Student: The target is a LexA repressor DNA-binding domain-containing protein from Domibacillus, possibly just one domain of it.

Target sequence: MLKQLSARQQKMLLYINEFVRTKNYPPTIREIGEAVELKSASTVKGHLDRLKESGYVTWEDRKPRTLRVTEKFIL

Starting nanobody, numbered sequentially: QVQLVESGGGLVQAGGSLRLSCAASGFPVSRAIMYWYRQAPGKEREWVAAIVVRFDFQEYADSVKGRFTISRDNAKNTVYLQMNSLKPEDTAVYYCYVQQRGEYWGQGTQVTVSA

Nothing here has been measured: the structures and all effects on binding are a model's predictions.

What does Y35H do in the binder's CDR1?

Tutor: It ranks worse than the starting design, our reference for now. Histidine is smaller and more polar than tyrosine, but neither design is placed reliably on the target, so no contact explains the difference.

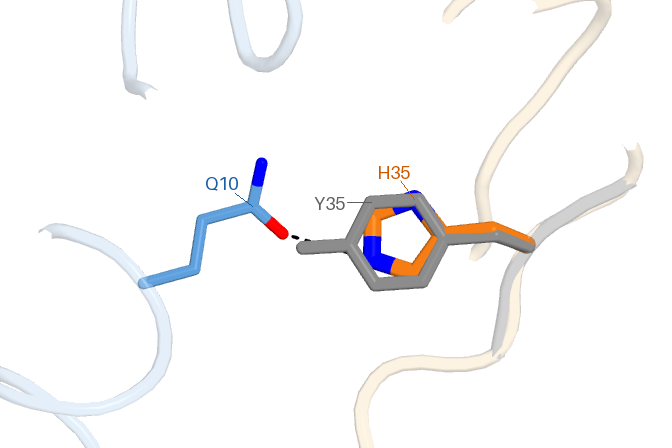
Close-up of Y35H near target Q10, with the old binder laid onto the new pose, the old side chain gray, the new one orange and target residues blue. Throughout, dashed lines are the polar contacts of just the one model drawn; the text goes by what most predictions agree on, which may be fewer bonds.

Student: And Y35P, at the same position?

Tutor: This also ranks worse. Proline removes the aromatic ring and constrains the backbone, which could disturb the fold, though the pose remains too uncertain to tell.

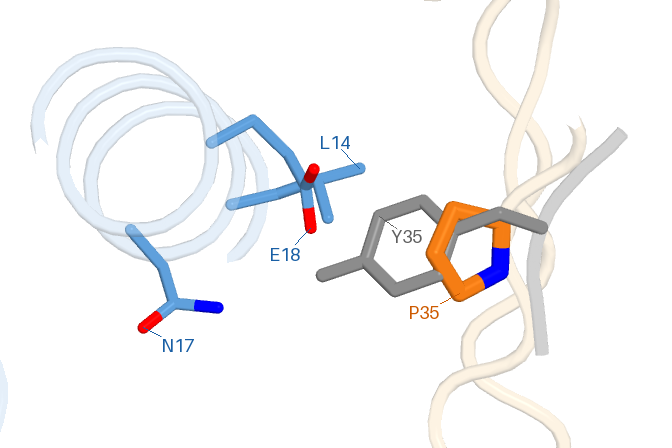
Close-up of Y35P with target L14, N17 and E18.

Student: What about Y97T in CDR3?

Tutor: The variant ranks worse. A short, branched threonine offers much less surface than tyrosine, but there are no dependable contacts to compare.

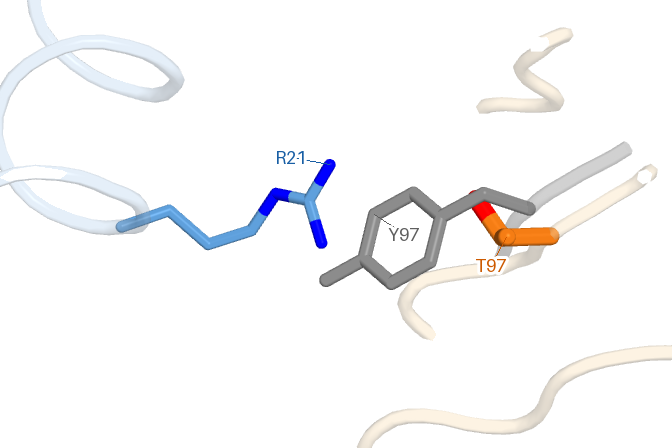
Close-up of Y97T with target R21.

Student: How does E59Y in CDR2 fare?

Tutor: It falls below the reference. A negative charge gives way to a bulky neutral ring, and the binding position stays unresolved.

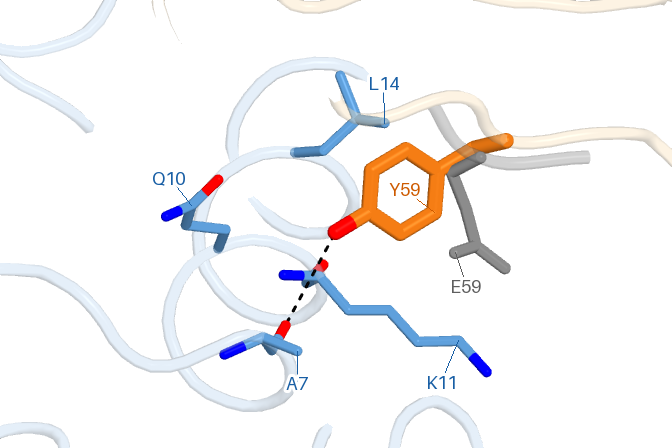
Close-up of E59Y with target A7, Q10, K11 and L14.

Student: What happens with F57A, also in CDR2?

Tutor: The ranking gets worse. Cutting phenylalanine back to a methyl group removes hydrophobic surface, though neither prediction shows reliably what that surface would touch.

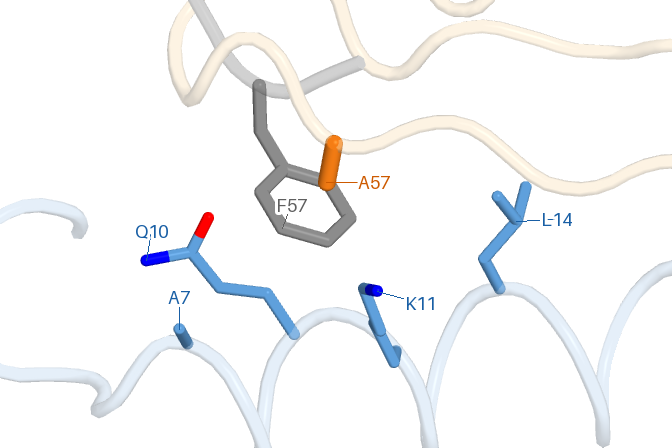
Close-up of F57A with target A7, Q10, K11 and L14.

Student: And R54N in that loop?

Tutor: It ranks worse, and the starting design remains the reference. Asparagine lacks arginine's reach and positive charge, but without a settled pose the cause is unclear.

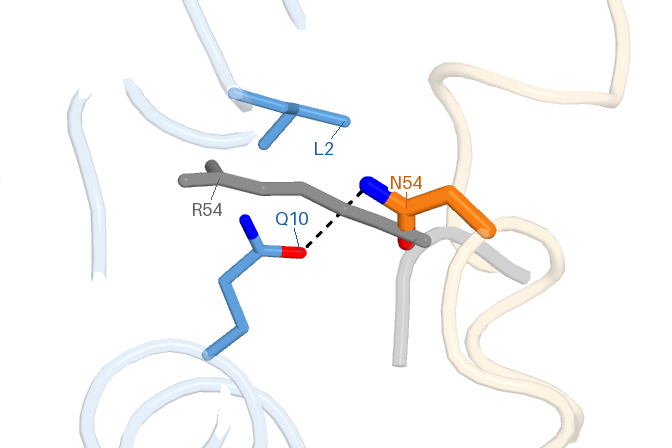
Close-up of R54N with target L2 and Q10, the old binder laid onto the new pose.

Student: What does Y97F do in CDR3?

Tutor: The modelled interface improves, and this variant becomes the reference. The binder now takes a defined position, with F97 against the target's helical R21. An aromatic face suits arginine's long chain and flat charged end. Since threonine also lacks the ring's hydroxyl yet fares worse, I infer that this spot favors a fully nonpolar ring.

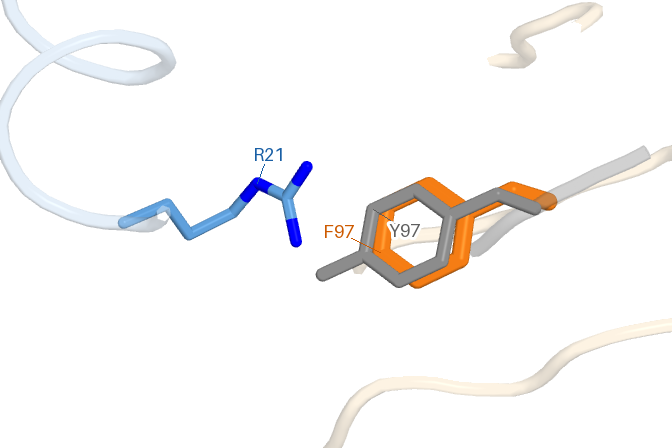
Close-up of Y97F with target R21.

Student: With F97 in place, what about Y35E in CDR1?

Tutor: It ranks far worse. In the reference, Y35 rests against target L14 and hydrogen-bonds to N17; with glutamate, the pose becomes unreliable. A charge probably makes a poor cover for leucine. Histidine and proline also lose here, albeit in an uncertain setting, which suggests a need for a large, mostly hydrophobic ring.

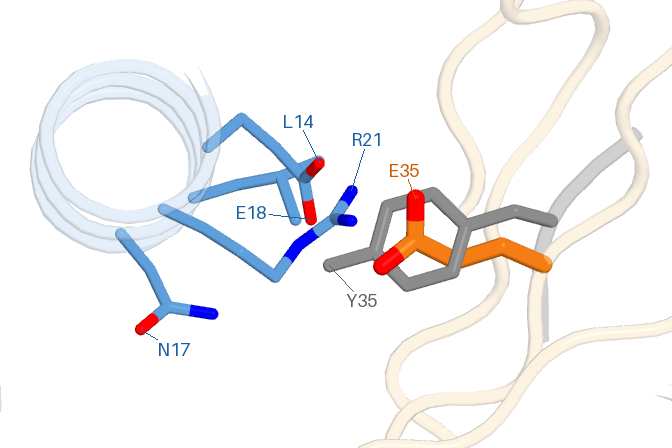
Close-up of Y35E with target L14, N17, E18 and R21.

Student: How about E103D in CDR3?

Tutor: This ranks better and is carried into the reference alongside Y97F. E103 lies against target R21 and forms a salt bridge with it. Aspartate, one carbon shorter, keeps the bridge but gives up the packing in this prediction. It may hold the charge in place with less flexibility, though the contacts alone don't explain the gain.

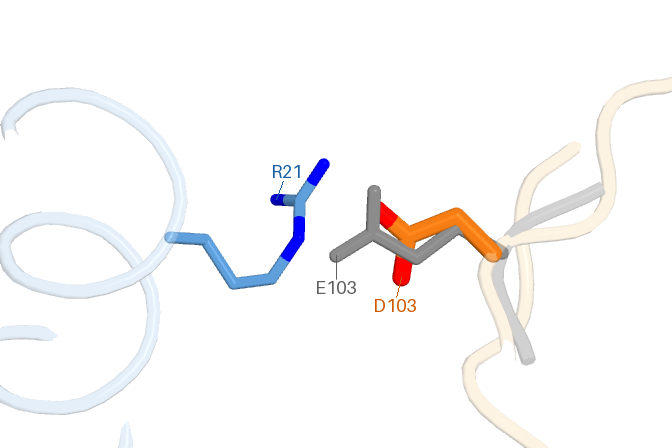
Close-up of E103D with target R21.

Student: What comes of F57I in CDR2?

Tutor: The modelled interface deteriorates sharply. F57 lies across target A7, Q10, K11 and L14, along one face of a helix, while the isoleucine variant has no trustworthy placement. Hydrophobicity alone seems insufficient: a branched chain probably cannot cover that face as a flat ring does.

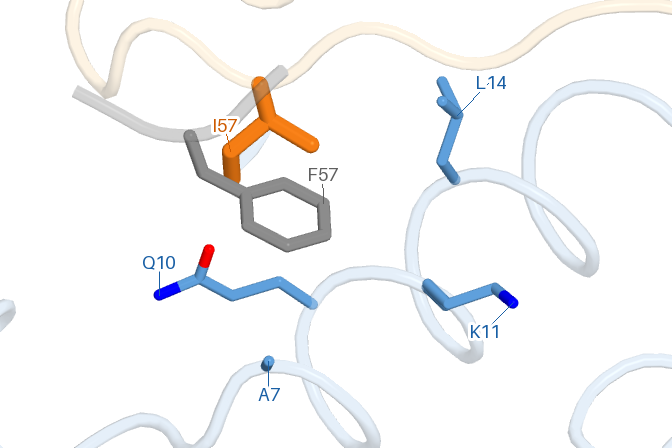
Close-up of F57I with target A7, Q10, K11 and L14.

Student: And F57Y?

Tutor: It too ranks far worse, and the pose is again uncertain. Tyrosine keeps the ring, so its hydroxyl may crowd the helix or be buried without a partner. Together with the alanine and isoleucine results, this suggests a close fit for phenylalanine.

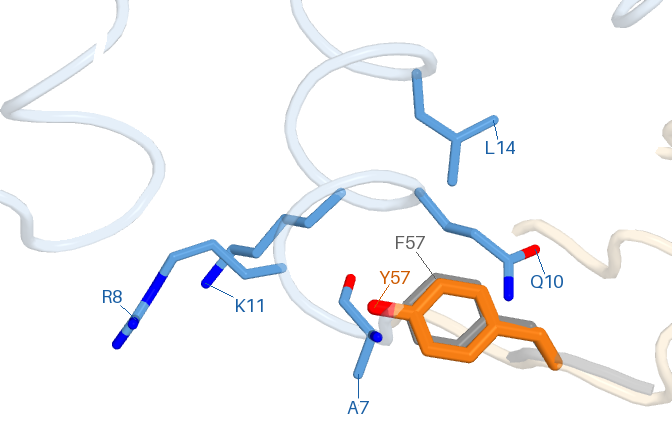
Close-up of F57Y with target A7, R8, Q10, K11 and L14, the variant laid onto the earlier design's pose.

Student: What does Q100R in CDR3 change?

Tutor: The ranking stays about level, so the reference keeps Q100. Glutamine only grazes L75, the target's last residue, whereas the longer arginine settles against it. Meanwhile, binder A50 loses contact with target L14. The two changes may offset each other; an added contact need not mean a better design.

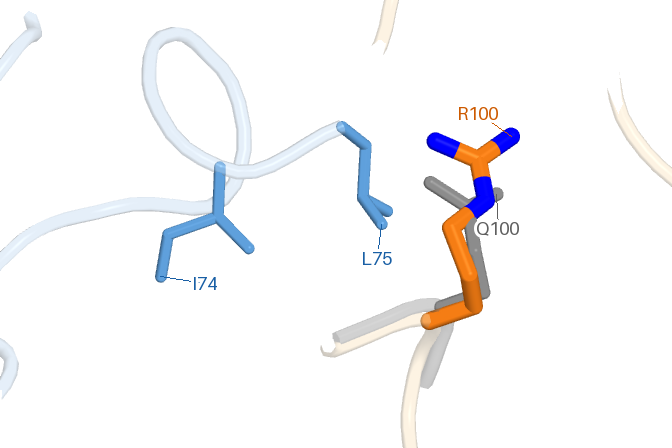
Close-up of Q100R with target I74 and L75.

Student: How does R31Y in CDR1 turn out?

Tutor: Far worse than the reference. R31 merely brushes target L75, yet with tyrosine the model can no longer place the binder reliably. So light a contact doesn't explain the drop; arginine's charge or its effect on the loop's shape might matter.

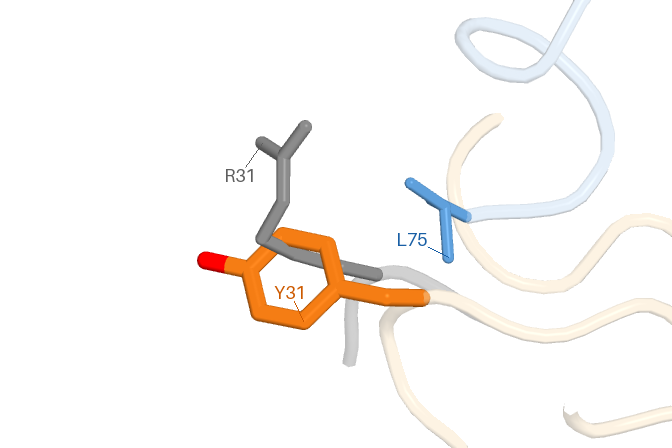
Close-up of R31Y with target L75.

Student: What about R54M in CDR2?

Tutor: The modelled interface deteriorates badly. R54 hydrogen-bonds to the backbone of target K72, and the methionine variant has no dependable pose. Methionine's side chain is long but cannot donate a hydrogen bond, while the asparagine tried earlier can donate but is short. The position plausibly needs both reach and a donor.

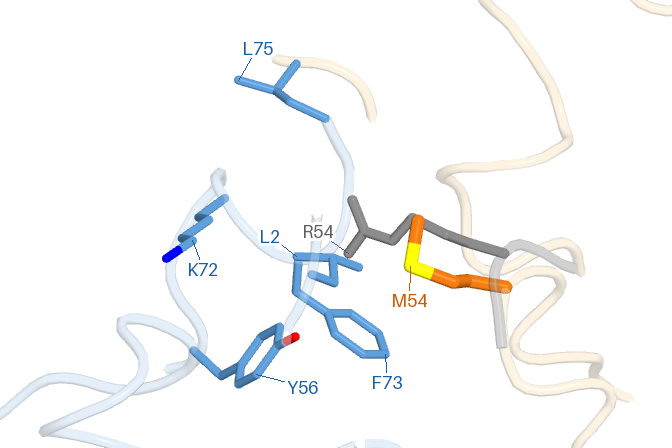
Close-up of R54M with target L2, Y56, K72, F73 and L75.

Student: And Y35F in CDR1?

Tutor: It ranks about the same, and Y35 stays. Both rings rest on target L14, and in this reference Y35 no longer shows its hydrogen bond to N17. The hydroxyl therefore appears dispensable, which fits the idea that histidine, proline and glutamate lose by giving up a large hydrophobic surface.

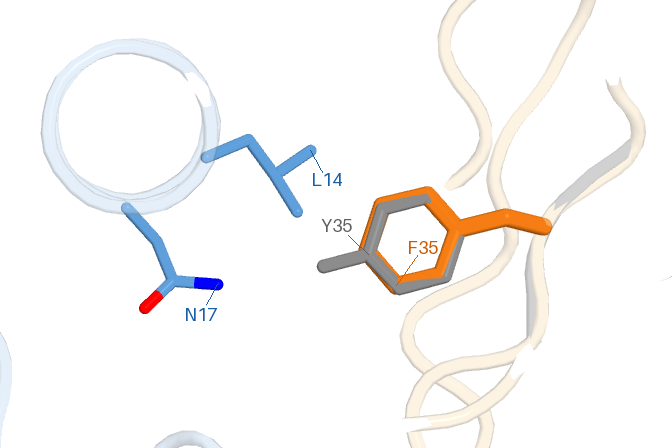
Close-up of Y35F with target L14 and N17.

Student: What is the effect of F55T in CDR2?

Tutor: The modelled interface improves greatly, making this variant the reference. F55 touches target L5 and Q10. Threonine leaves L5, nestles against L2, K3 and Q10, and adds a hydrogen bond to Q10. Binder R54 also gains contact with L2, while binder A50 loses L14. A small polar side chain probably lets the loop fit the target's N-terminal end more closely and gives Q10's amide a partner.

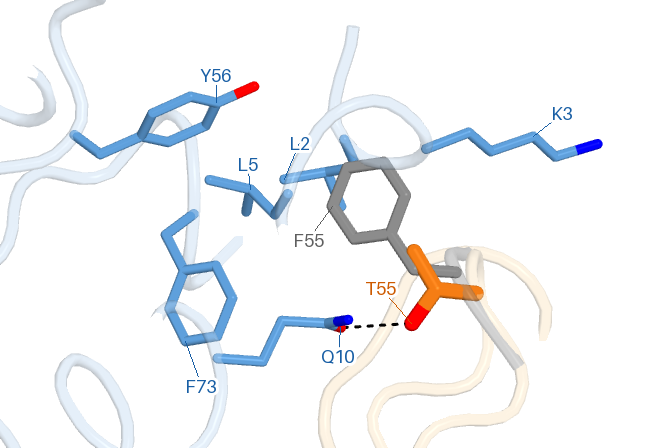
Close-up of F55T with target L2, K3, L5, Q10, Y56 and F73.

Student: What does T55G then do?

Tutor: It ranks far worse. Glycine keeps no consistent contact with the target, giving up threonine's fit against L2, K3 and Q10 and its hydrogen bond. In CDR3, binder R101 also stops resting on target E71. Smallness alone evidently isn't what threonine offers, and glycine may also loosen the loop.

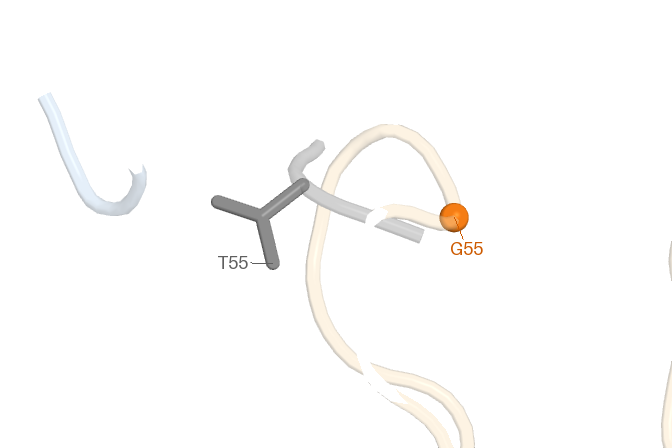
Close-up of T55G, with the old binder laid onto the new pose.

Student: How does V52T in CDR2 compare?

Tutor: The modelled interface deteriorates markedly. V52 sits against target L14 and F73, and with threonine the placement becomes doubtful. The side chains have nearly the same shape, so the likely cost is putting a hydroxyl in place of a methyl on a hydrophobic patch.

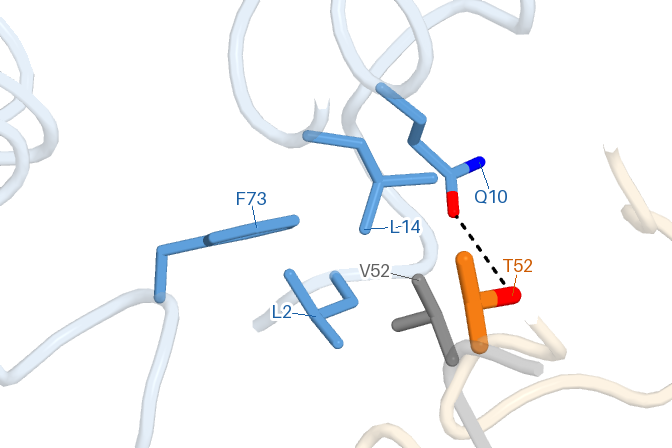
Close-up of V52T with target L2, Q10, L14 and F73.

Student: And D103P in CDR3?

Tutor: This ranks far worse. In the current reference, D103 both lies against target R21 and forms a salt bridge with it; the proline variant yields no reliable pose. Glutamate and aspartate each make that bridge, so losing the charge is a likely cause, although proline could also distort the backbone.

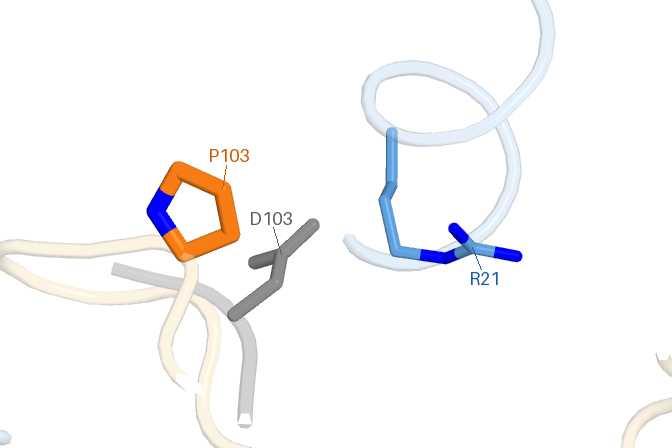
Close-up of D103P with target R21.

Student: Which design comes out best overall?

Tutor: The one carrying F55T/Y97F/E103D. It ranks far better than the start, and its interface is predicted with confidence.

Its sequence is: QVQLVESGGGLVQAGGSLRLSCAASGFPVSRAIMYWYRQAPGKEREWVAAIVVRTDFQEYADSVKGRFTISRDNAKNTVYLQMNSLKPEDTAVYYCFVQQRGDYWGQGTQVTVSA

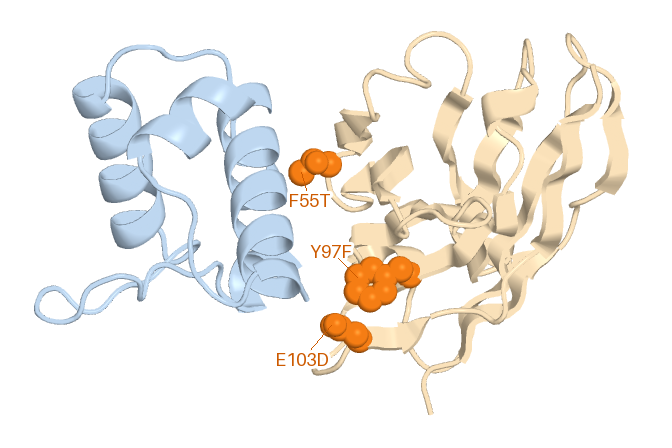
The whole final complex, with the target pale blue, the binder pale orange and the side chains that differ from the start as orange spheres.

Student: So what does this target want from a binder?

Tutor: The predictions favor hydrophobic cover for target L14 and F73. Binder I33 and V52 touch both, an aromatic ring at 35 rests on L14, and F57 spans the helix face from A7 to L14. Position 35 accepts tyrosine or phenylalanine, while 57 tolerates none of the alternatives tried.

Around that patch, they favor specific partners. Target R21 is met by a nonpolar ring at binder 97 and an acid at 103, preferably aspartate. Target L2, K3 and Q10 suit a small, hydrogen-bonding threonine at 55. Arginine suits 54, where it now touches L2 and hydrogen-bonds to the backbone of L75.

Binder E59 forms a salt bridge with target K11, although the binder's K65 puts a like charge nearby. Other modelled links are untested by replacement: framework Y37 hydrogen-bonds to target E18 and R21, Q99 hydrogen-bonds to N17, and R101 forms a salt bridge with E71.

The predictions argue against polar or charged replacements at 35 and 52, a ring hydroxyl at 57 or 97, a bulky ring or glycine at 55, proline at 35 or 103, and the replacements tried for R31, R54 and E59.